# Editing a minibinder against ribosomal protein bL25

The target is large ribosomal subunit protein bL25 from Buchnera aphidicola subsp. Acyrthosiphon pisum.

Target sequence: MLTLQAETRKEKGTGFSRRLRIHNKFPAVLYGVKKTEILLILDHNTTFNLQKKIEFYKENLLLCVQDKKYKVKVQAIQRHSFKSKLLHIDFLYVE

Starting binder: QSEREHLERFYRIDYRQYRENIRILKRALQQGGLSEEEIQTLIENIQQLYELMKQLAREIRKYQ

Backbone model:
Amino acid sequence: MLTLQAETRKEKGTGFSRRLRIHNKFPAVLYGVKKTEILLILDHNTTFNLQKKIEFYKENLLLCVQDKKYKVKVQAIQRHSFKSKLLHIDFLYVE
Amino acid sequence: QSEREHLERFYRIDYRQYRENIRILKRALQQGGLSEEEIQTLIENIQQLYELMKQLAREIRKYQ
Repeated sequence: MLTLQAETRKEKGTGFSRRLRIHNKFPAVLYGVKKTEILLILDHNTTFNLQKKIEFYKENLLLCVQDKKYKVKVQAIQRHSFKSKLLHIDFLYVE
Repeated sequence: QSEREHLERFYRIDYRQYRENIRILKRALQQGGLSEEEIQTLIENIQQLYELMKQLAREIRKYQ
């Protein structure tokens, strides 16, 4: 099972997202039906290498947020066309 | 069924991005606007999408 480390965030918007990308980070979100929405920050280069793999999309992922672990699936991904950058990822709770 | 639909959704996402990236490449080659490095990255991103689409298609067929 692929594992991702993430931080929580409260900040939103395009200005914040641009600042994250300068520091090799990018925004994500975790949501689900009747589940608490969690706003996230991911490391860019680590995630970029993982998302090239079919397992990233086919299998459940372990999302580690501080001391908590969530089983998730990737729900959506936004990529830059002509830069090697991830813009945003949506994760969905599995359990 | 739910897992097949999940993979099909990603196939459609990647296919749309693949088509858009090809359109951007054609425009850049005809009209400019991208550096040589940006064009190389665009080509690499197109290739990565194509490979992922092939793998997704294989996985989707297993549910047939």

All structures and binding effects here, however plausible, are computed predictions rather than measurements.

## H6R, D14T and Q55M

Binder His6 touches target Lys73 and hydrogen-bonds to the Tyr57 and Val74 backbones, Asp14 pairs with target Arg79, and Gln55 meets target Ile54. What do H6R, D14T and Q55M do together?

The result is expected to be a stronger binder and becomes the template, the design that further edits build on. Arg6 reaches target Leu92 and bonds to the Val74 and Gln75 backbones, Thr14 gives up the salt bridge, and Met55 lies across target Ile54, Tyr57 and Lys58. Broader packing may help, but no edit can be credited alone.

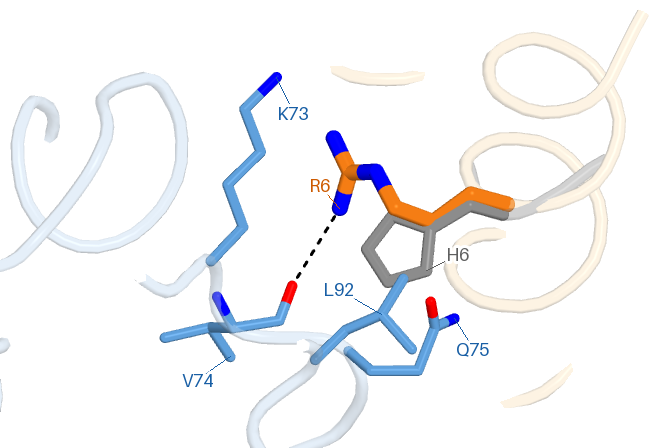
H6R beside target Lys73, Val74, Gln75 and Leu92, with the old side chain gray, the new one orange and target residues blue. Each close-up shows one of several predicted models, with close polar atoms joined by dashes; only those that persist from model to model count as bonds in the text.

## T41E

Thr41, in the binder's second helix, rests against target Phe82 and Lys83. How does T41E fare?

A weaker binder is expected, so the template stands. Glu41 trades those contacts for a hydrogen bond to the target's Ser84 backbone, and the pose shifts. In this template, the trade apparently does not pay.

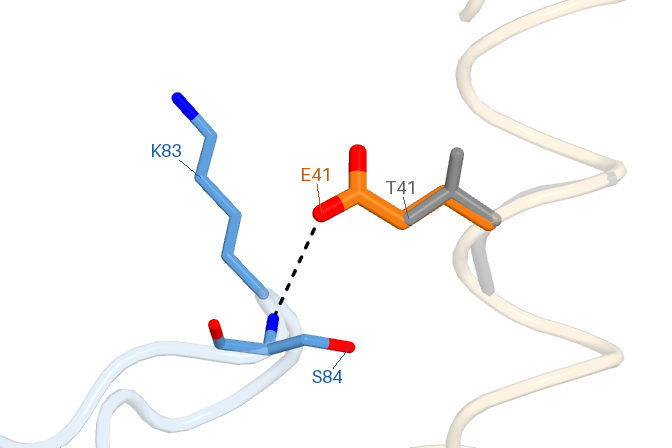
T41E near target Lys83 and Ser84.

## T41V and L52V

Binder Thr41 touches target Phe82 and Lys83, and Leu52 touches target Tyr57. What follows from T41V with L52V?

Predicted binding is about the same, and neither edit is kept. Both valines preserve the old contacts. Valine resembles threonine in shape, suggesting that the hydroxyl at 41 is dispensable.

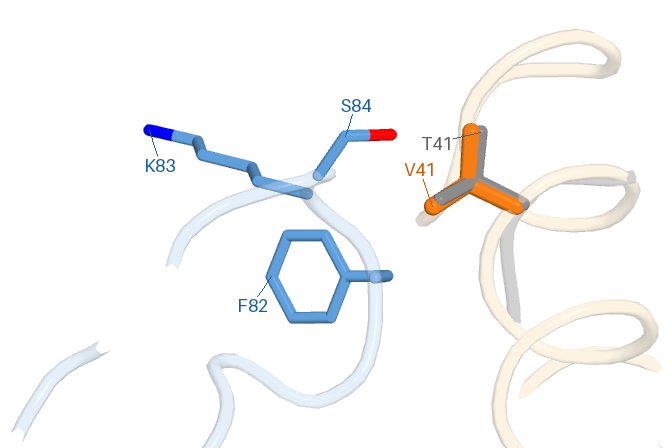
T41V near target Phe82, Lys83 and Ser84.

## F10Y, T41V and L49Y

Binder Phe10 sits against target Tyr57, Val74, Gln75 and Ala76, Thr41 meets target Phe82 and Lys83, and Leu49 grazes target Arg79. What if F10Y, T41V and L49Y are combined?

This design is expected to be a far weaker binder and is dropped. It cannot be placed reliably on the target, so contacts offer no explanation. Since T41V is tolerated in the previous step, suspicion falls on the tyrosines.

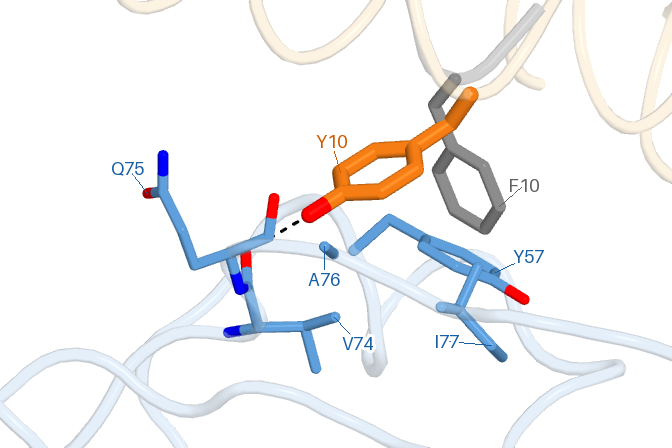
F10Y near target Tyr57 and Val74 to Ile77, with the old binder overlaid on the new pose.

## F10Y

What does F10Y do alone, where binder Phe10 meets target Tyr57 and the Val74 to Ala76 strand?

It too gives a far weaker predicted binder and is discarded. Tyr10 keeps the same neighbours, while binder Arg6 loses its backbone bond to target Gln75. The added hydroxyl may crowd the site or be costly to bury.

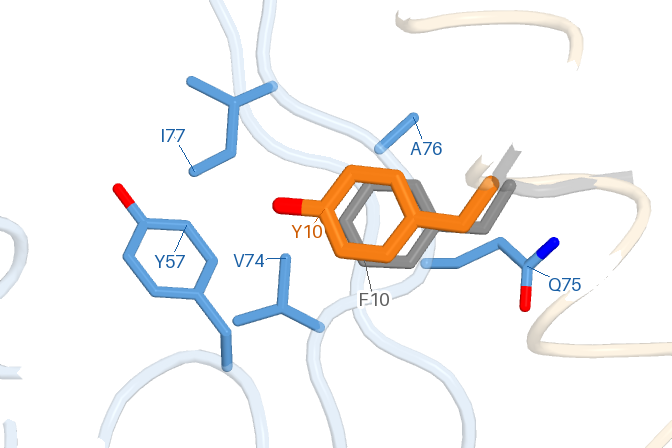
F10Y near target Tyr57 and Val74 to Ile77.

## E38W

Glu38, early in the binder's second helix, leans on target Phe82. What comes of E38W?

Binding is expected to be far weaker, and Glu38 stays. Trp38 touches target Phe82 and Lys83, but the pose shifts and binder Arg6 loses its packing against target Lys73 and Leu92. The bulky ring may push the binder out of position.

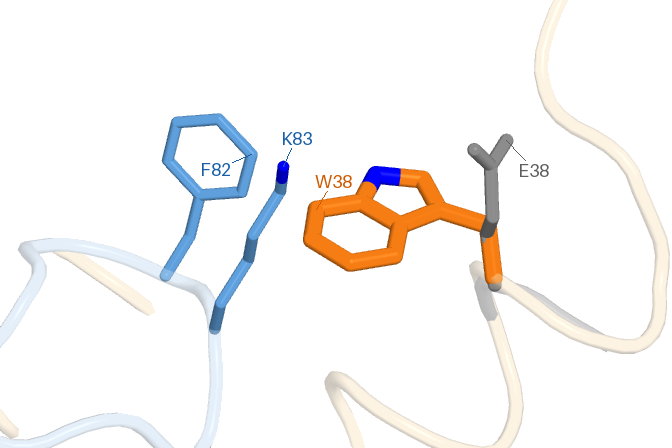
E38W beside target Phe82 and Lys83.

## T41R

How does the target's Phe82 and Lys83 loop, which binder Thr41 touches, respond to T41R?

The prediction is a far weaker binder, so the edit is dropped. Arg41 retains only Phe82, binder Leu42 loses that ring, and binder Asn45 loses its bond to the target's Lys83 backbone. A long, positive side chain probably fits poorly beside that lysine.

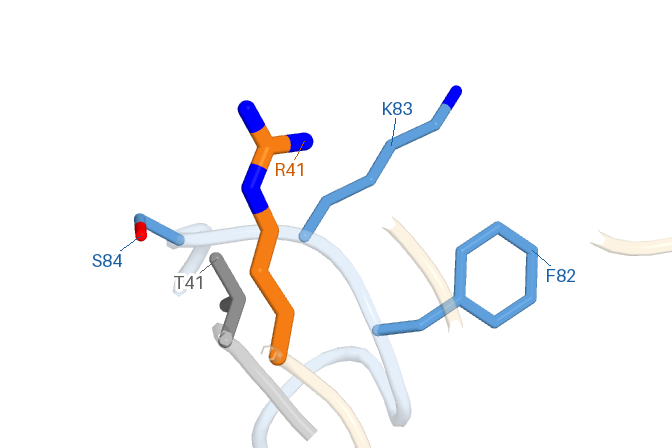
T41R near target Phe82, Lys83 and Ser84.

## N21A, L42G and Q48F

Binder Asn21 hydrogen-bonds to target Ser81, Leu42 covers target Ser81 and Phe82, and Gln48 brushes target Gln51 and Arg79. What happens with N21A, L42G and Q48F?

Together they are expected to make a far weaker binder, and none is kept. Phe48 gains target Tyr57 and Arg79, but Ala21 and Gly42 largely release the loop, and binder Asn45 loses bonds to the target's His80 and Ser81 backbones. Glycine, which removes packing and destabilizes helices, is a plausible cause, though untested alone.

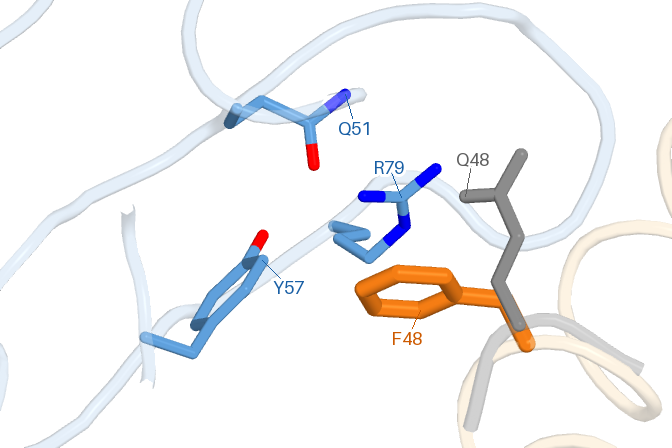
Q48F among target Gln51, Tyr57 and Arg79.

## E3V and E44D

Binder Glu3 forms a salt bridge with target Lys73, while Glu44 has no steady target partner. Where do E3V and E44D lead?

They yield what is expected to be a slightly stronger binder, the new template. Val3 only skims target Lys58, and Asp44 remains uninvolved. Binder Arg6 moves its hydrogen bonds to the target's Tyr57 and Lys58 backbones, and binder Leu7 meets that tyrosine. This rearrangement may explain the gain, but neither edit is isolated.

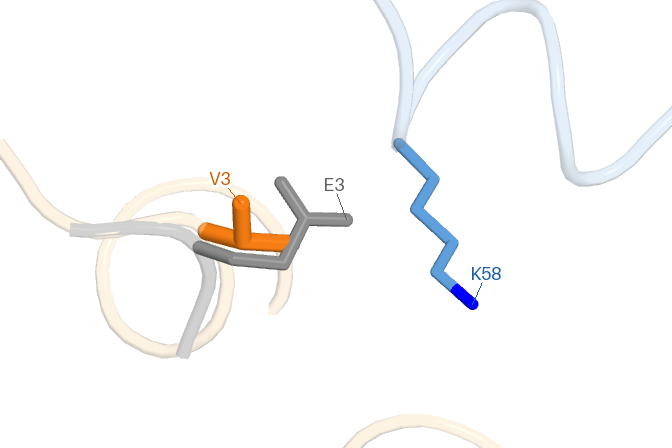
E3V near target Lys58.

## Q17D

Binder Gln17, in the first helix, hydrogen-bonds to target Arg79 and the Ile77 backbone. What does Q17D change?

Expected binding hardly moves, and Gln17 stays. Asp17 forms a salt bridge with target Arg79, perhaps offsetting the lost backbone bond.

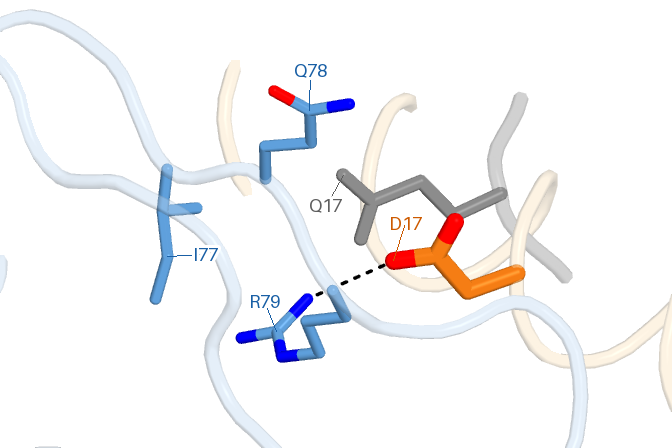
Q17D beside target Ile77, Gln78 and Arg79.

## L49D

Binder Leu49 now lies against target Arg79. What is the effect of L49D?

The design is expected to bind about as well, and the template is unchanged. Despite the nearby positive charge, Asp49 finds no steady partner. The leucine's contact seems to contribute little.

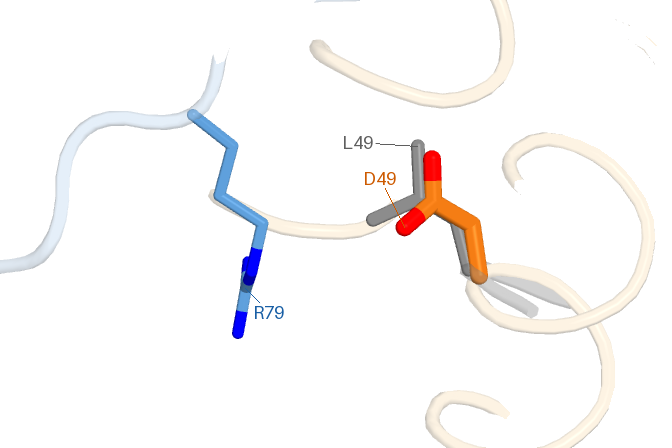
L49D near target Arg79.

## R9H and Q48L

Binder Arg9 hydrogen-bonds to target Gln75, and Gln48 lightly touches target Phe48. How do R9H and Q48L fare?

Predicted binding stays level, and neither carries forward. His9 nearly lets go of target Gln75, while Leu48 settles against target Phe48, Lys52 and Ser84. Loss and gain may cancel, or both may be small.

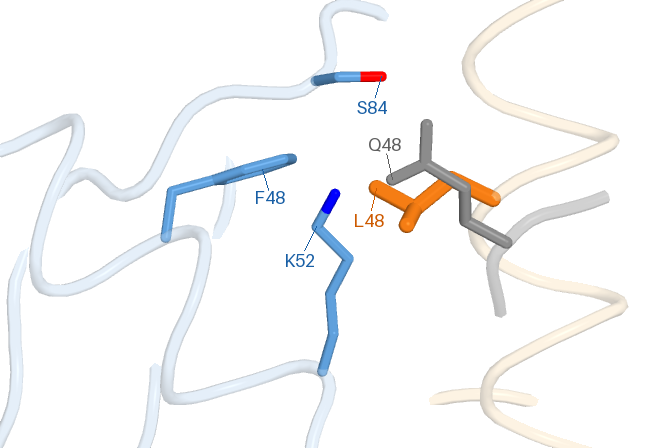
Q48L among target Phe48, Lys52 and Ser84.

## N21H

Binder Asn21 touches and hydrogen-bonds to target Ser81. What does N21H do there?

No real change in binding is expected, so Asn21 remains. His21 keeps the contact without the hydrogen bond, suggesting that this bond is optional.

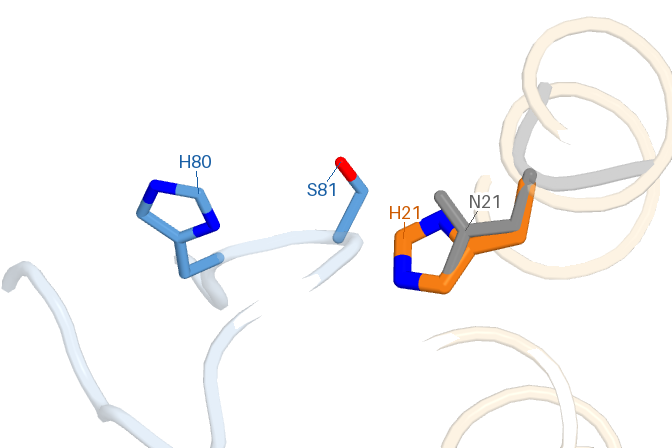
N21H beside target His80 and Ser81.

## R9L

Binder Arg9 bonds to both the side chain and the backbone of target Gln75. What comes of R9L?

The expected binder is neither stronger nor weaker, and the edit is left out. Leu9 makes only glancing contact with Gln75. As with histidine here, the arginine's bonds appear expendable.

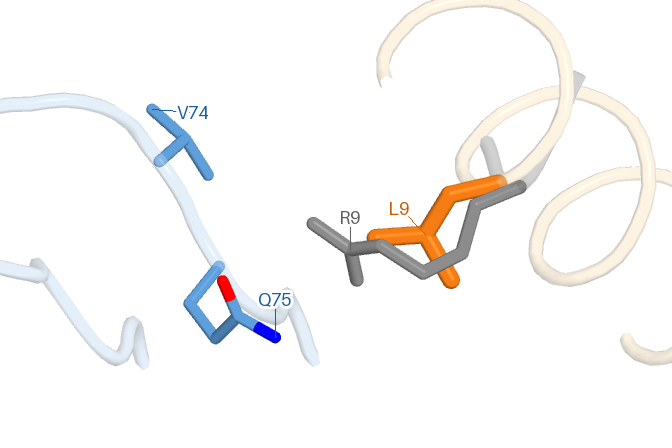
R9L near target Val74 and Gln75.

## M55N

Met55, late in the binder's second helix, now rests on target Ile54. What follows from M55N?

Binding is predicted to be similar, and Met55 stays. Asn55 scarcely reaches Ile54, so this template probably depends little on the methionine's packing.

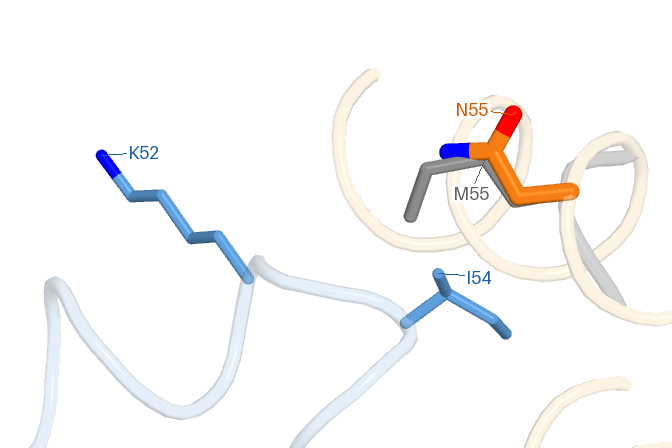
M55N near target Lys52 and Ile54.

## F10L

Binder Phe10 currently touches target Tyr57, Val74 and Gln75. How does this site take F10L?

A slightly stronger binder is expected, and it becomes the template. Leu10 keeps only target Tyr57, while binder Ile13 gains target Ala76 and binder Arg6 regains the target's Val74 backbone. A smaller nonpolar side chain may let the helix settle against the strand, which would also fit tyrosine's poor showing.

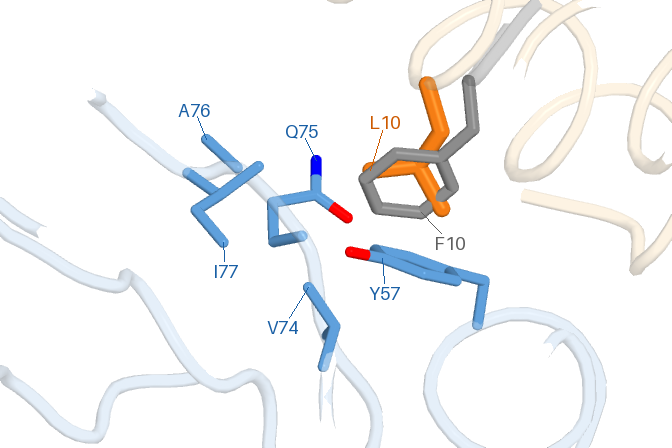
F10L near target Tyr57 and Val74 to Ile77.

## N21A and T41E

Binder Asn21 bonds to target Ser81, and Thr41 touches target Phe82 and Lys83. What do N21A and T41E do on this template?

Expected binding is essentially unchanged, and neither edit is adopted. Ala21 grazes target Ser81, Glu41 keeps target Lys83, and binder Thr14 gains a hydrogen bond to target Arg79. The earlier penalty for T41E thus seems to depend on the surrounding sequence.

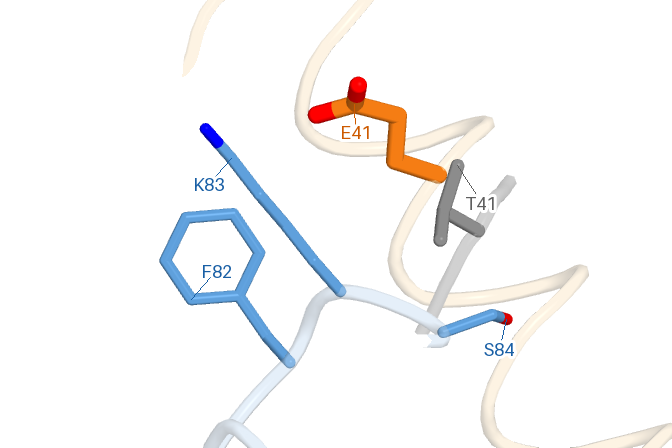
T41E near target Phe82, Lys83 and Ser84.

## H6R, D14T, Q55M, E3V, E44D and F10L together

The best design is the template produced by F10L, which carries all these edits. It is expected to be a far stronger binder than the start, with a confidently modelled interface.

Final binder: QSVRERLERLYRITYRQYRENIRILKRALQQGGLSEEEIQTLIDNIQQLYELMKMLAREIRKYQ

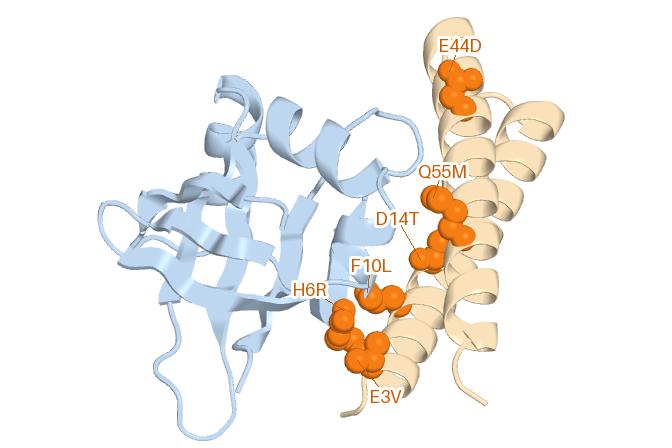
The final complex, with the target pale blue, the binder pale orange and side chains that differ from the start as orange spheres.

## What this target wants from a binder

The predictions favor two helices spanning two target patches. At one, binder Arg6, Leu10 and Ile13 meet target Tyr57 and the Lys73 to Ala76 strand, while binder Leu52, Met55 and Leu56 cover target Tyr57 and Ile54. Position 10 favors a nonpolar side chain, leucine slightly over phenylalanine, and strongly disfavors tyrosine.

At the other, the target's His80 to Lys83 loop, the favored designs keep binder Asn45 for backbone hydrogen bonds, with binder Leu42 and a compact threonine or valine at 41 against target Phe82. The predictions argue against tryptophan at 38, arginine at 41 and, less certainly, glycine at 42. Glutamate at 41 depends on context.

Binder positions 9, 17, 21, 49 and 55 each tolerate a substitution made alone, and placing acidic residues near target Arg79 brings no predicted gain.